# Substitutions in a minibinder against a Eubacteriales cysteine methyltransferase

The binder covers a patch of strands and loops on a cysteine methyltransferase from Eubacteriales, where aromatic and aliphatic side chains lie among lysines and aspartates. All structures and binding effects here are computed from modelled interfaces, and none is measured.

Target sequence: MNKEEIIEYCLTLKNTYKDCPFSDDFESVTMKHCENKKWFALLMNVNERLYLNIKTDPNYSDILRNTYDYIIPAYHMNKEHWNTIIVDEKVDKTLVKELIEQSYQLTR

Starting minibinder, 89 residues: GRKEVIERIEEAINKSNSDFSDQLLMILAKAAEYKNVPLEFLEIVLELVQSPKSERQKILKKLRKIVEEKPSLAKYYEFIAKIVNEFAN

The two are predicted to dock like this:
């Protein structure tokens, strides 16, 4: 998966929009709910890798981190409730979309 | 010093329990990566994270004064102010 595919999928979810917190580098994108302004997905380039932060159930977080080497404790966010997916062409696209939708539901 | 402020930011991230604090702390952590961001700026943003809604505009004025002296910080201030306004209610 790449950055554009992730943004496109996030924006198919109902009542969502994107925002760029740091306009000068264009490397960070937040996907938010229109109604409450909460983030449900955050994309960042970190050390030339694409990081996707999503909210997860804490119990599921442990399973994900132990199962997938590309899922780690969240970069710059609360590590109990958020995970980082290190995104490249090898990730399971179905899993990533599922986790984005779960984050969307948890932040609604 | 700067090391101690960074440790306080990380602790605040781990204790964060609101979307307001989550969003401000991400900005703060990102800004802290740059040595040219003054320590005073980082400390005032951390104060903003921890302050009740009624104090937020006063604290934003402190940040604005620093930006007037160092305009390169305007990008951080503009987004911080946007978040404060989004969560005003």
């Amino acid at each position: 998966m790449n950055k554009e595919e992730i943004i496109e999928y996030c924006l198919t979810l109902k009542n969502t929009y994107k925002d760029c917190p740091f306009s000068d580098d264009f490397e960070s994108v937040t996907m938010k709910h229109c109604e409450n302004k909460k983030w449900f997905a955050l994309l960042m380039n970190v050390n030339e890798r694409l990081y996707l932060n999503i909210k997860t159930d804490p119990n599921y977080s442990d399973i994900l981190r132990n199962t997938y080497d590309y899922i780690i404790p969240a970069y710059h966010m609360n590590k109990e409730h958020w995970n980082t997916i290190i995104v490249d062409e090898k990730v399971d696209k179905t899993l990533v979309k599922e986790l984005i939708e779960q984050s969307y539901q948890l932040t609604r | 010093g700067r090391k101690e402020v960074i440790e306080r930011i990380e602790e605040a991230i781990n204790k964060s329990n609101s979307d307001f604090s989550d969003q401000l702390l991400m900005i703060l952590a990102k800004a802290a990566e740059y040595k040219n961001v003054p320590l005073e700026f980082l400390e005032i943003v951390l104060e903003l994270v921890q302050s009740p809604k009624s104090e937020r505009q006063k604290i934003l004025k402190k940040l604005r004064k620093i930006v007037e002296e160092k305009p390169s910080l305007a990008k951080y201030y503009e987004f911080i102010a946007k978040i404060v306004n989004e969560f005003a209610n």

The binder's helix 2 lies across the target's Phe22, Trp39, Leu42 and His76. Helix 1 meets the target loop from His76 to Asn78, while helix 5 runs past the target's Pro21, Phe22 and their charged neighbours. Each variant is made from, and compared with, the incumbent, meaning the best design so far.

## M26W

This helix 2 substitution is expected to help greatly. Methionine rests on the target's Phe22, Trp39 and Leu42; tryptophan keeps the last two and reaches Pro21, Ser28, His76 and Met77. The broad indole probably fills this largely hydrophobic surface better than a flexible chain. The variant becomes the incumbent.

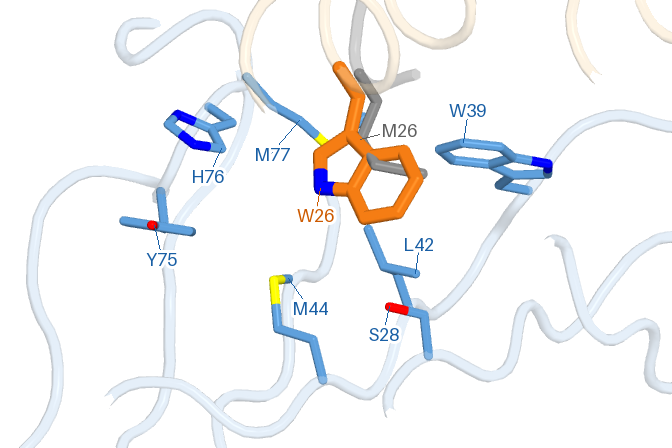
M26W, with the old side chain gray, the new one orange, and target residues including Trp39, Leu42 and His76 blue. The close-ups each come from a single predicted structure, whose polar contacts are dashed; the text follows the consensus of the predictions, so the two can differ.

## Y34D

Y34D, in a binder loop, is predicted to be beneficial. Neither side chain keeps a stable contact with the target, so the effect is presumably indirect. The binder's Asp22 now leans on target Trp82, its Lys30 meets target His76, and its Gln23 redirects a hydrogen bond to the backbone of target Trp39. The incumbent is now M26W+Y34D.

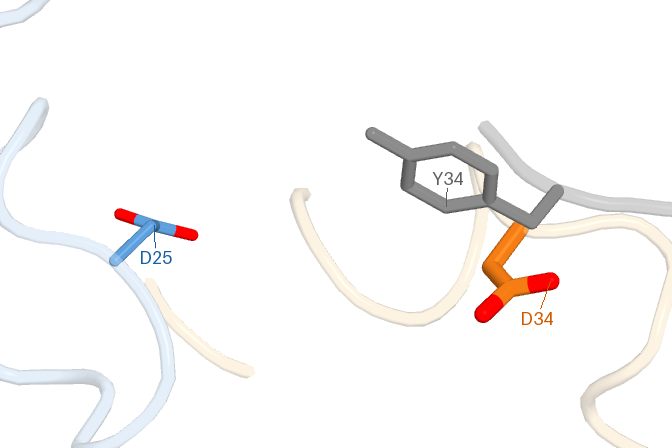
Y34D with target Asp25.

## F20E

The prediction for F20E is neutral. Neither residue at this helix 2 position engages the target consistently, which may explain why such different chemistry is tolerated. The incumbent stays.

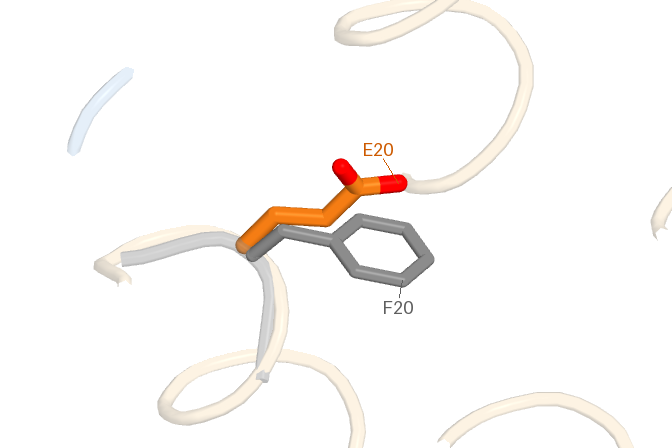
F20E, with no target residue near enough to draw.

## Q23S

Serine at position 23 is expected to hurt badly. From helix 2, glutamine lies against target Trp39 and hydrogen-bonds to its backbone, whereas serine only grazes that residue. Lost packing may contribute, though the contacts leave the size of the penalty unexplained.

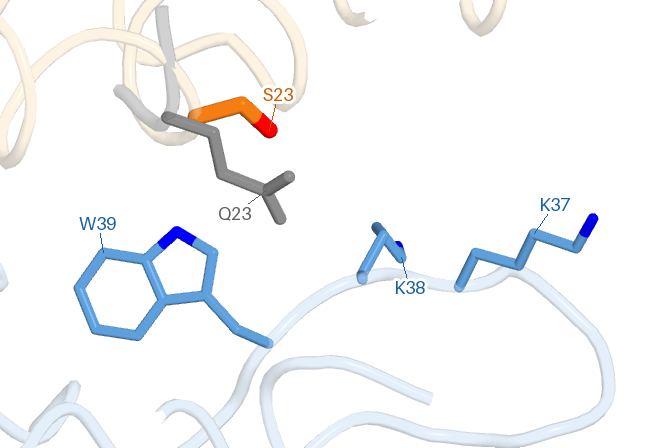
Q23S beside target Lys37, Lys38 and Trp39.

## D22Y

D22Y, also on helix 2, is predicted to be strongly deleterious. Tyrosine still touches target Trp82 but lacks aspartate's hydrogen bond to it, and the binder shifts, perhaps to accommodate the ring. The salt bridge from binder Asp19 to target Lys55 goes, as do the Gln23 and Lys30 contacts that the binder gained with Y34D.

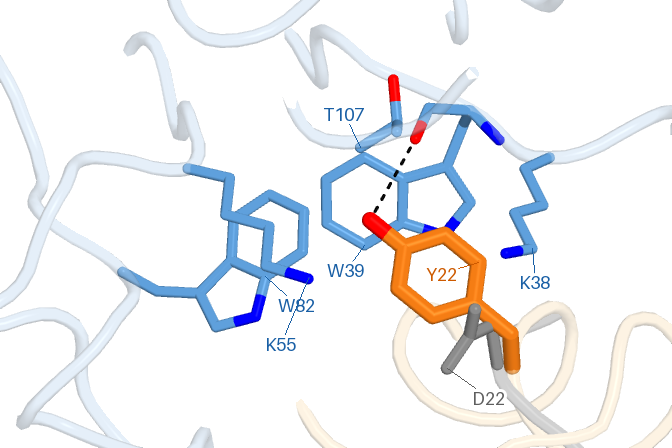
D22Y near target Trp39, Lys55 and Trp82, with the old binder laid onto the new pose.

## D22M

Methionine here is also expected to hurt severely. It spreads over the target's Trp39, Met77 and Trp82, but the Trp82 hydrogen bond and Lys55 salt bridge disappear, and binder Trp26 loses target Met77. Extra hydrophobic contact seems a poor exchange for a short hydrogen-bond acceptor.

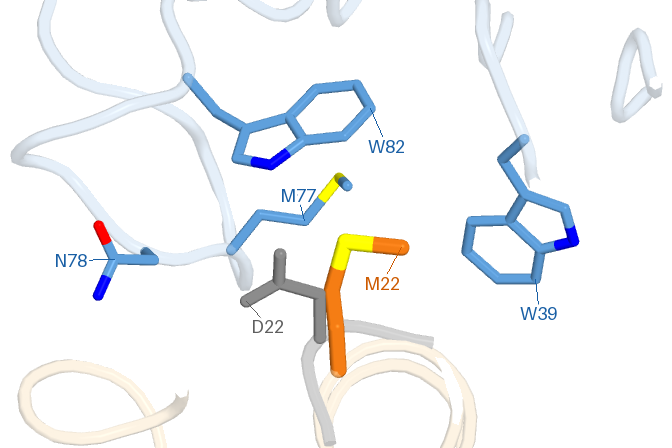
D22M among target Trp39, Met77, Asn78 and Trp82.

## A29Y

A29Y is predicted to make little difference. Alanine and tyrosine both sit against target His76 from helix 2, so the ring finds no new partner, and binder Lys30 loses its contact with that histidine. Alanine stays.

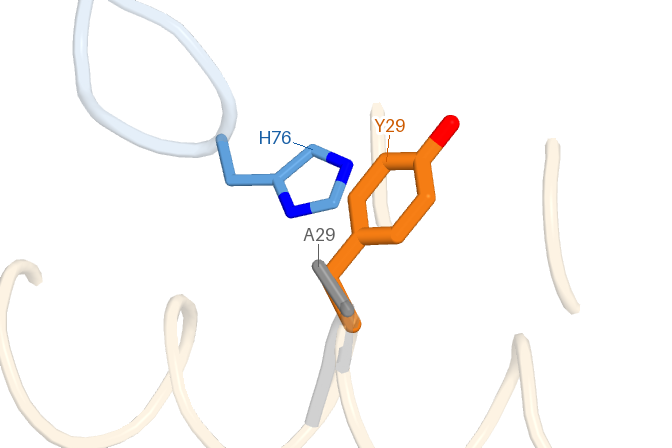
A29Y against target His76.

## E33D

Shortening this helix 2 acid is expected to hurt. Glutamate hydrogen-bonds to the target's Tyr75 and His76, while aspartate holds only His76, probably for want of reach. The binder also loses its salt bridge to target Lys55 and its packing against target Trp82.

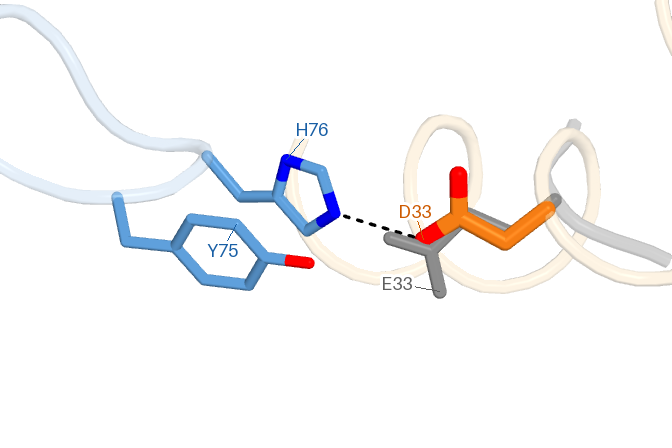
E33D with target Tyr75 and His76.

## K15Y

On helix 1, K15Y is predicted to be neutral. Either side chain merely brushes target Asn78, apparently leaving the ring little to work with.

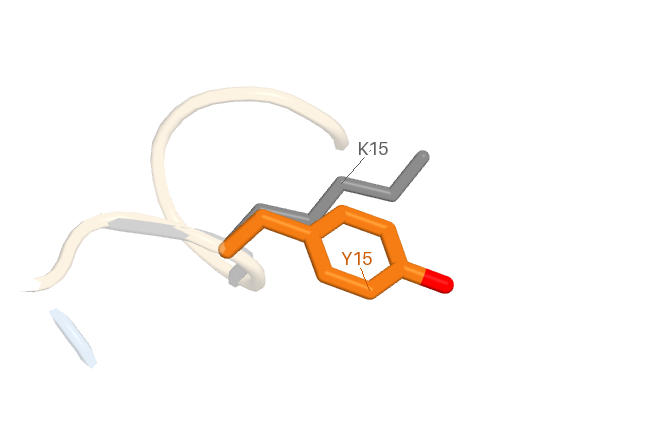
K15Y, with no target residue within drawing distance.

## Y76R

Arginine at binder position 76, on helix 5, is predicted to be deleterious. It trades tyrosine's packing against target Phe22 for a salt bridge to target Asp24. A charge pair competing with water may be worth less than the aromatic contact it replaces.

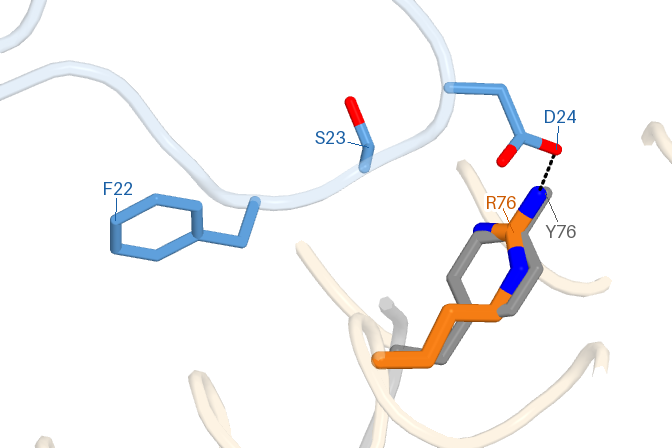
Y76R near target Phe22, Ser23 and Asp24.

## K30L

K30L is expected to hurt considerably. Lysine extends from helix 2 to rest on target His76, while leucine only skims that residue and target Phe22. The shorter, branched chain may fit poorly, and the salt bridge to target Lys55 and packing against target Trp82 are lost too.

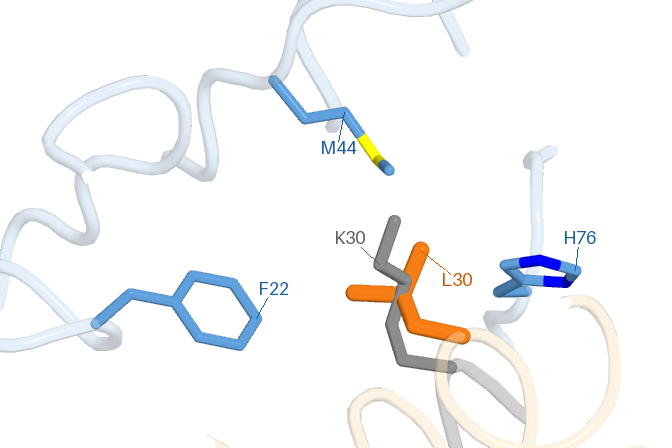
K30L with target Phe22, Met44 and His76.

## A29Q

Glutamine at position 29 is expected neither to help nor to hurt. It keeps alanine's contact with target His76, although binder Ile13 parts from that histidine and binder Glu33 loses its hydrogen bond to target Tyr75. Those losses carry no evident cost here.

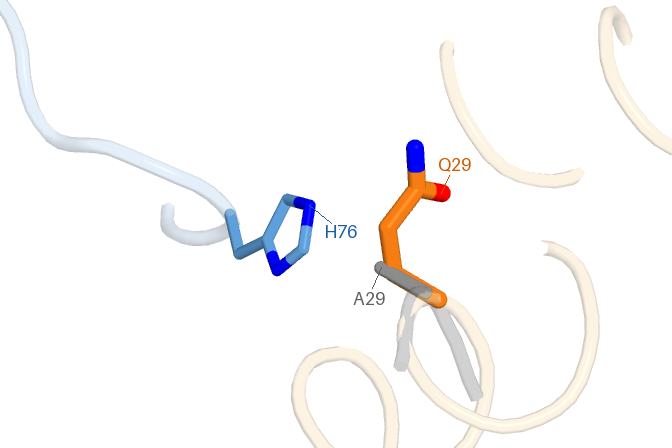
A29Q against target His76.

## E86R

This charge reversal on helix 5 is predicted to be highly deleterious. Glutamate, despite lying near the like charge of target Asp19, pairs with target Lys32 and rests against target Lys37. Arginine retains only a glancing contact with Lys37, and the bridge to target Lys55 also breaks. The nearby lysines probably favor an acid here.

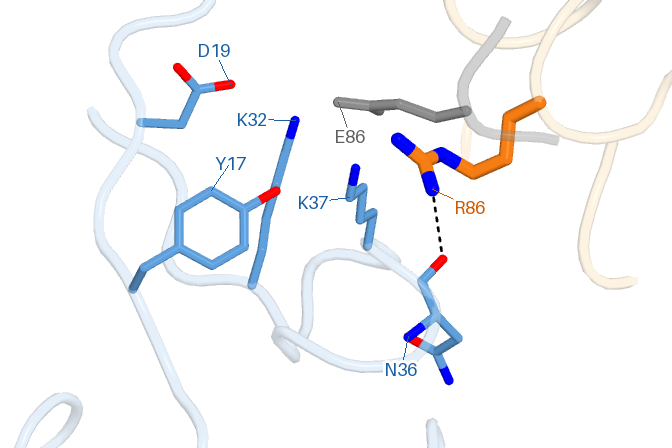
E86R among target residues including Asp19, Lys32 and Lys37.

## F79A

Trimming Phe79 on helix 5 to alanine is expected to help. The ring contacts the target's Pro21 and Trp39, whereas alanine meets its Phe22. Binder Lys30 also gains that phenylalanine, binder Lys75 settles against target Asp24, and binder Glu78 hydrogen-bonds to target Ser23. Less bulk plausibly lets the helix sit better along this loop. F79A joins the incumbent.

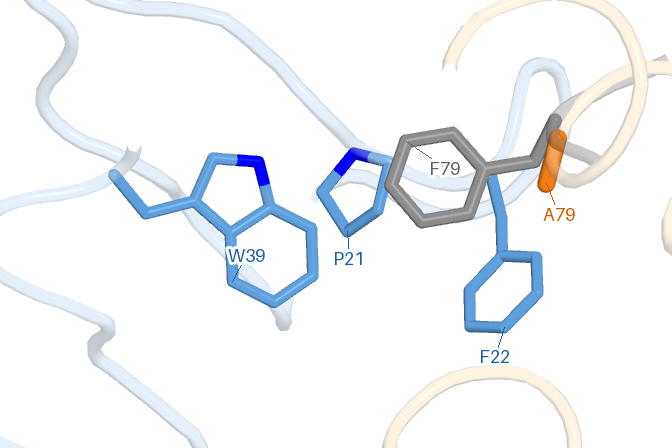
F79A beside target Pro21, Phe22 and Trp39.

## W26Y

W26Y is predicted to be neutral. In the incumbent, tryptophan touches the target's Pro21, Phe22, Trp39, Leu42, Met44, His76 and Met77. Tyrosine gives up the first two but adds target Tyr75, apparently an even exchange, and tryptophan is retained.

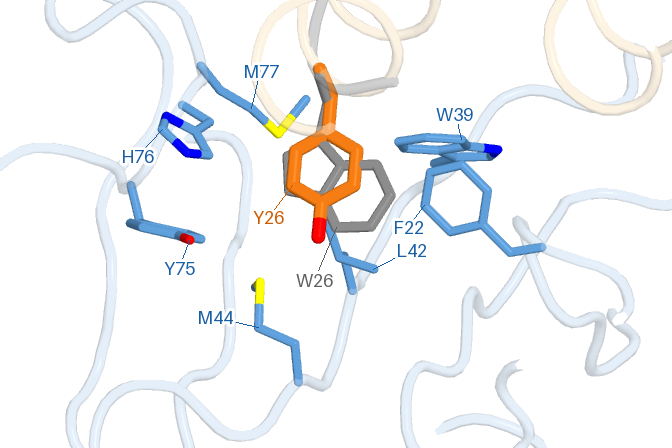
W26Y among target residues including Trp39, Leu42, Met44 and Tyr75.

## Q23L

Leucine at position 23 is expected to hurt greatly. It remains against target Trp39 but cannot make glutamine's hydrogen bond to the backbone, and binder Lys82 loses its bond to the backbone of target Cys20. Its branched shape may be awkward here.

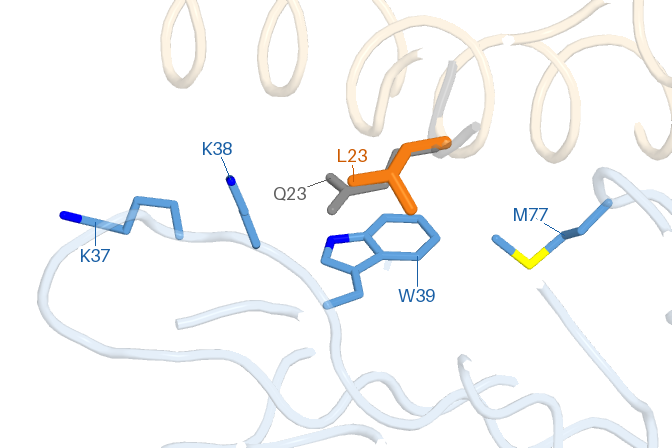
Q23L with target Lys37, Lys38, Trp39 and Met77.

## Q23A

For Q23A, the predicted effect is negligible. Alanine also lacks the hydrogen bond, but stays against target Trp39, which binder Ile83 now contacts too. The missing bond alone therefore cannot explain the serine and leucine results. Packing without awkward bulk may matter more, though serine is tested on an earlier incumbent. Glutamine stays.

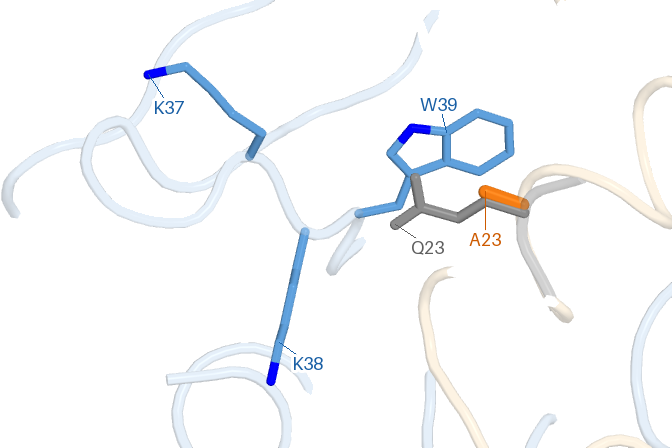
Q23A beside target Lys37, Lys38 and Trp39.

## W26F

Phenylalanine at position 26 is predicted to be neutral. Like tyrosine, it exchanges the target's Pro21 and Phe22 for Tyr75, to which binder Lys30 now hydrogen-bonds. The site seems to favor an aromatic ring with little preference among the three, and the incumbent stands.

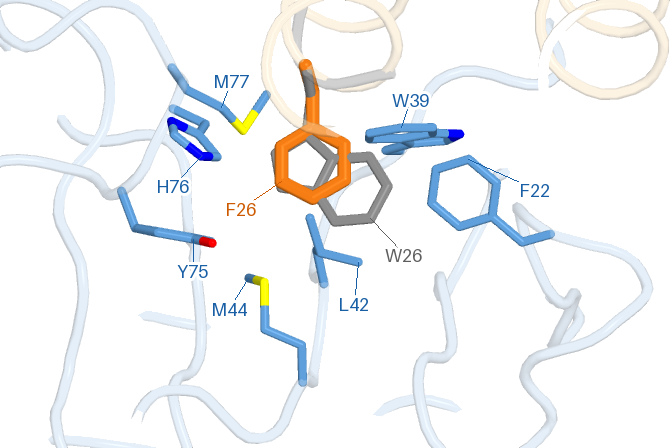
W26F among target residues including Trp39, Leu42, Tyr75 and His76.

## D22I

D22I is expected to hurt. Isoleucine makes only marginal contact with the target's Met77 and Trp82, and aspartate's hydrogen bond is gone. So are the salt bridge to target Lys55 and backbone hydrogen bonds involving target Asn78 and Trp39. As with tyrosine and methionine, removing aspartate seems to unsettle the surrounding polar contacts.

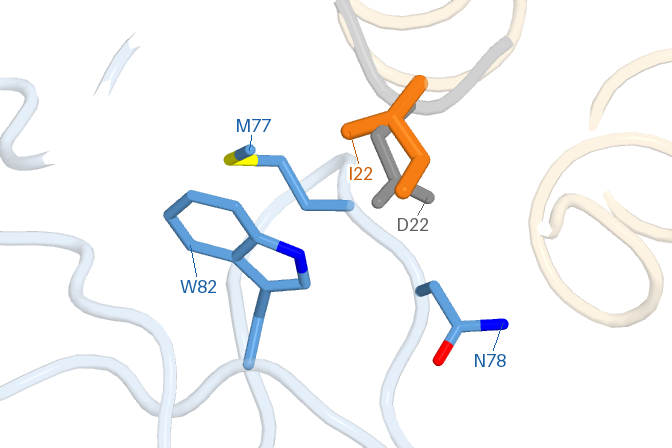
D22I near target Met77, Asn78 and Trp82.

## M26W+Y34D+F79A and what this target favors

The best design is M26W+Y34D+F79A, predicted to be far better than the start and modelled with a confident interface.

Final sequence: GRKEVIERIEEAINKSNSDFSDQLLWILAKAAEDKNVPLEFLEIVLELVQSPKSERQKILKKLRKIVEEKPSLAKYYEAIAKIVNEFAN

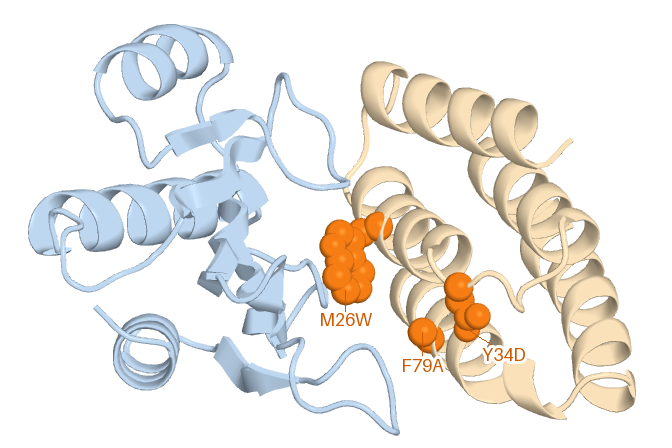
The whole final complex, with the target pale blue, the binder pale orange and the M26W+Y34D+F79A side chains as orange spheres.

The predictions favor an interface centred on helix 2, with an aromatic residue at binder position 26 covering the target's Trp39, Leu42, Met44, His76 and Met77. Around it, they favor aspartate at binder position 22 for target Trp82, lysine over leucine at 30, and glutamate over aspartate at 33. Binder position 23 accepts glutamine or alanine against target Trp39, while serine and leucine fare poorly. The salt bridge from binder Asp19 to target Lys55 looks worth preserving, since every variant that loses it ranks lower, although none isolates its contribution.

On the binder's helix 5, the predictions favor tyrosine at 76 and a small residue at 79, both against target Phe22, and glutamate at 86 for target Lys32. Away from direct contact, they prefer aspartate to tyrosine at binder position 34, while positions 15, 20 and 29 tolerate the substitutions tried without gain. They argue against bulky or hydrophobic replacements for binder Asp22, and against arginine at binder positions 76 and 86.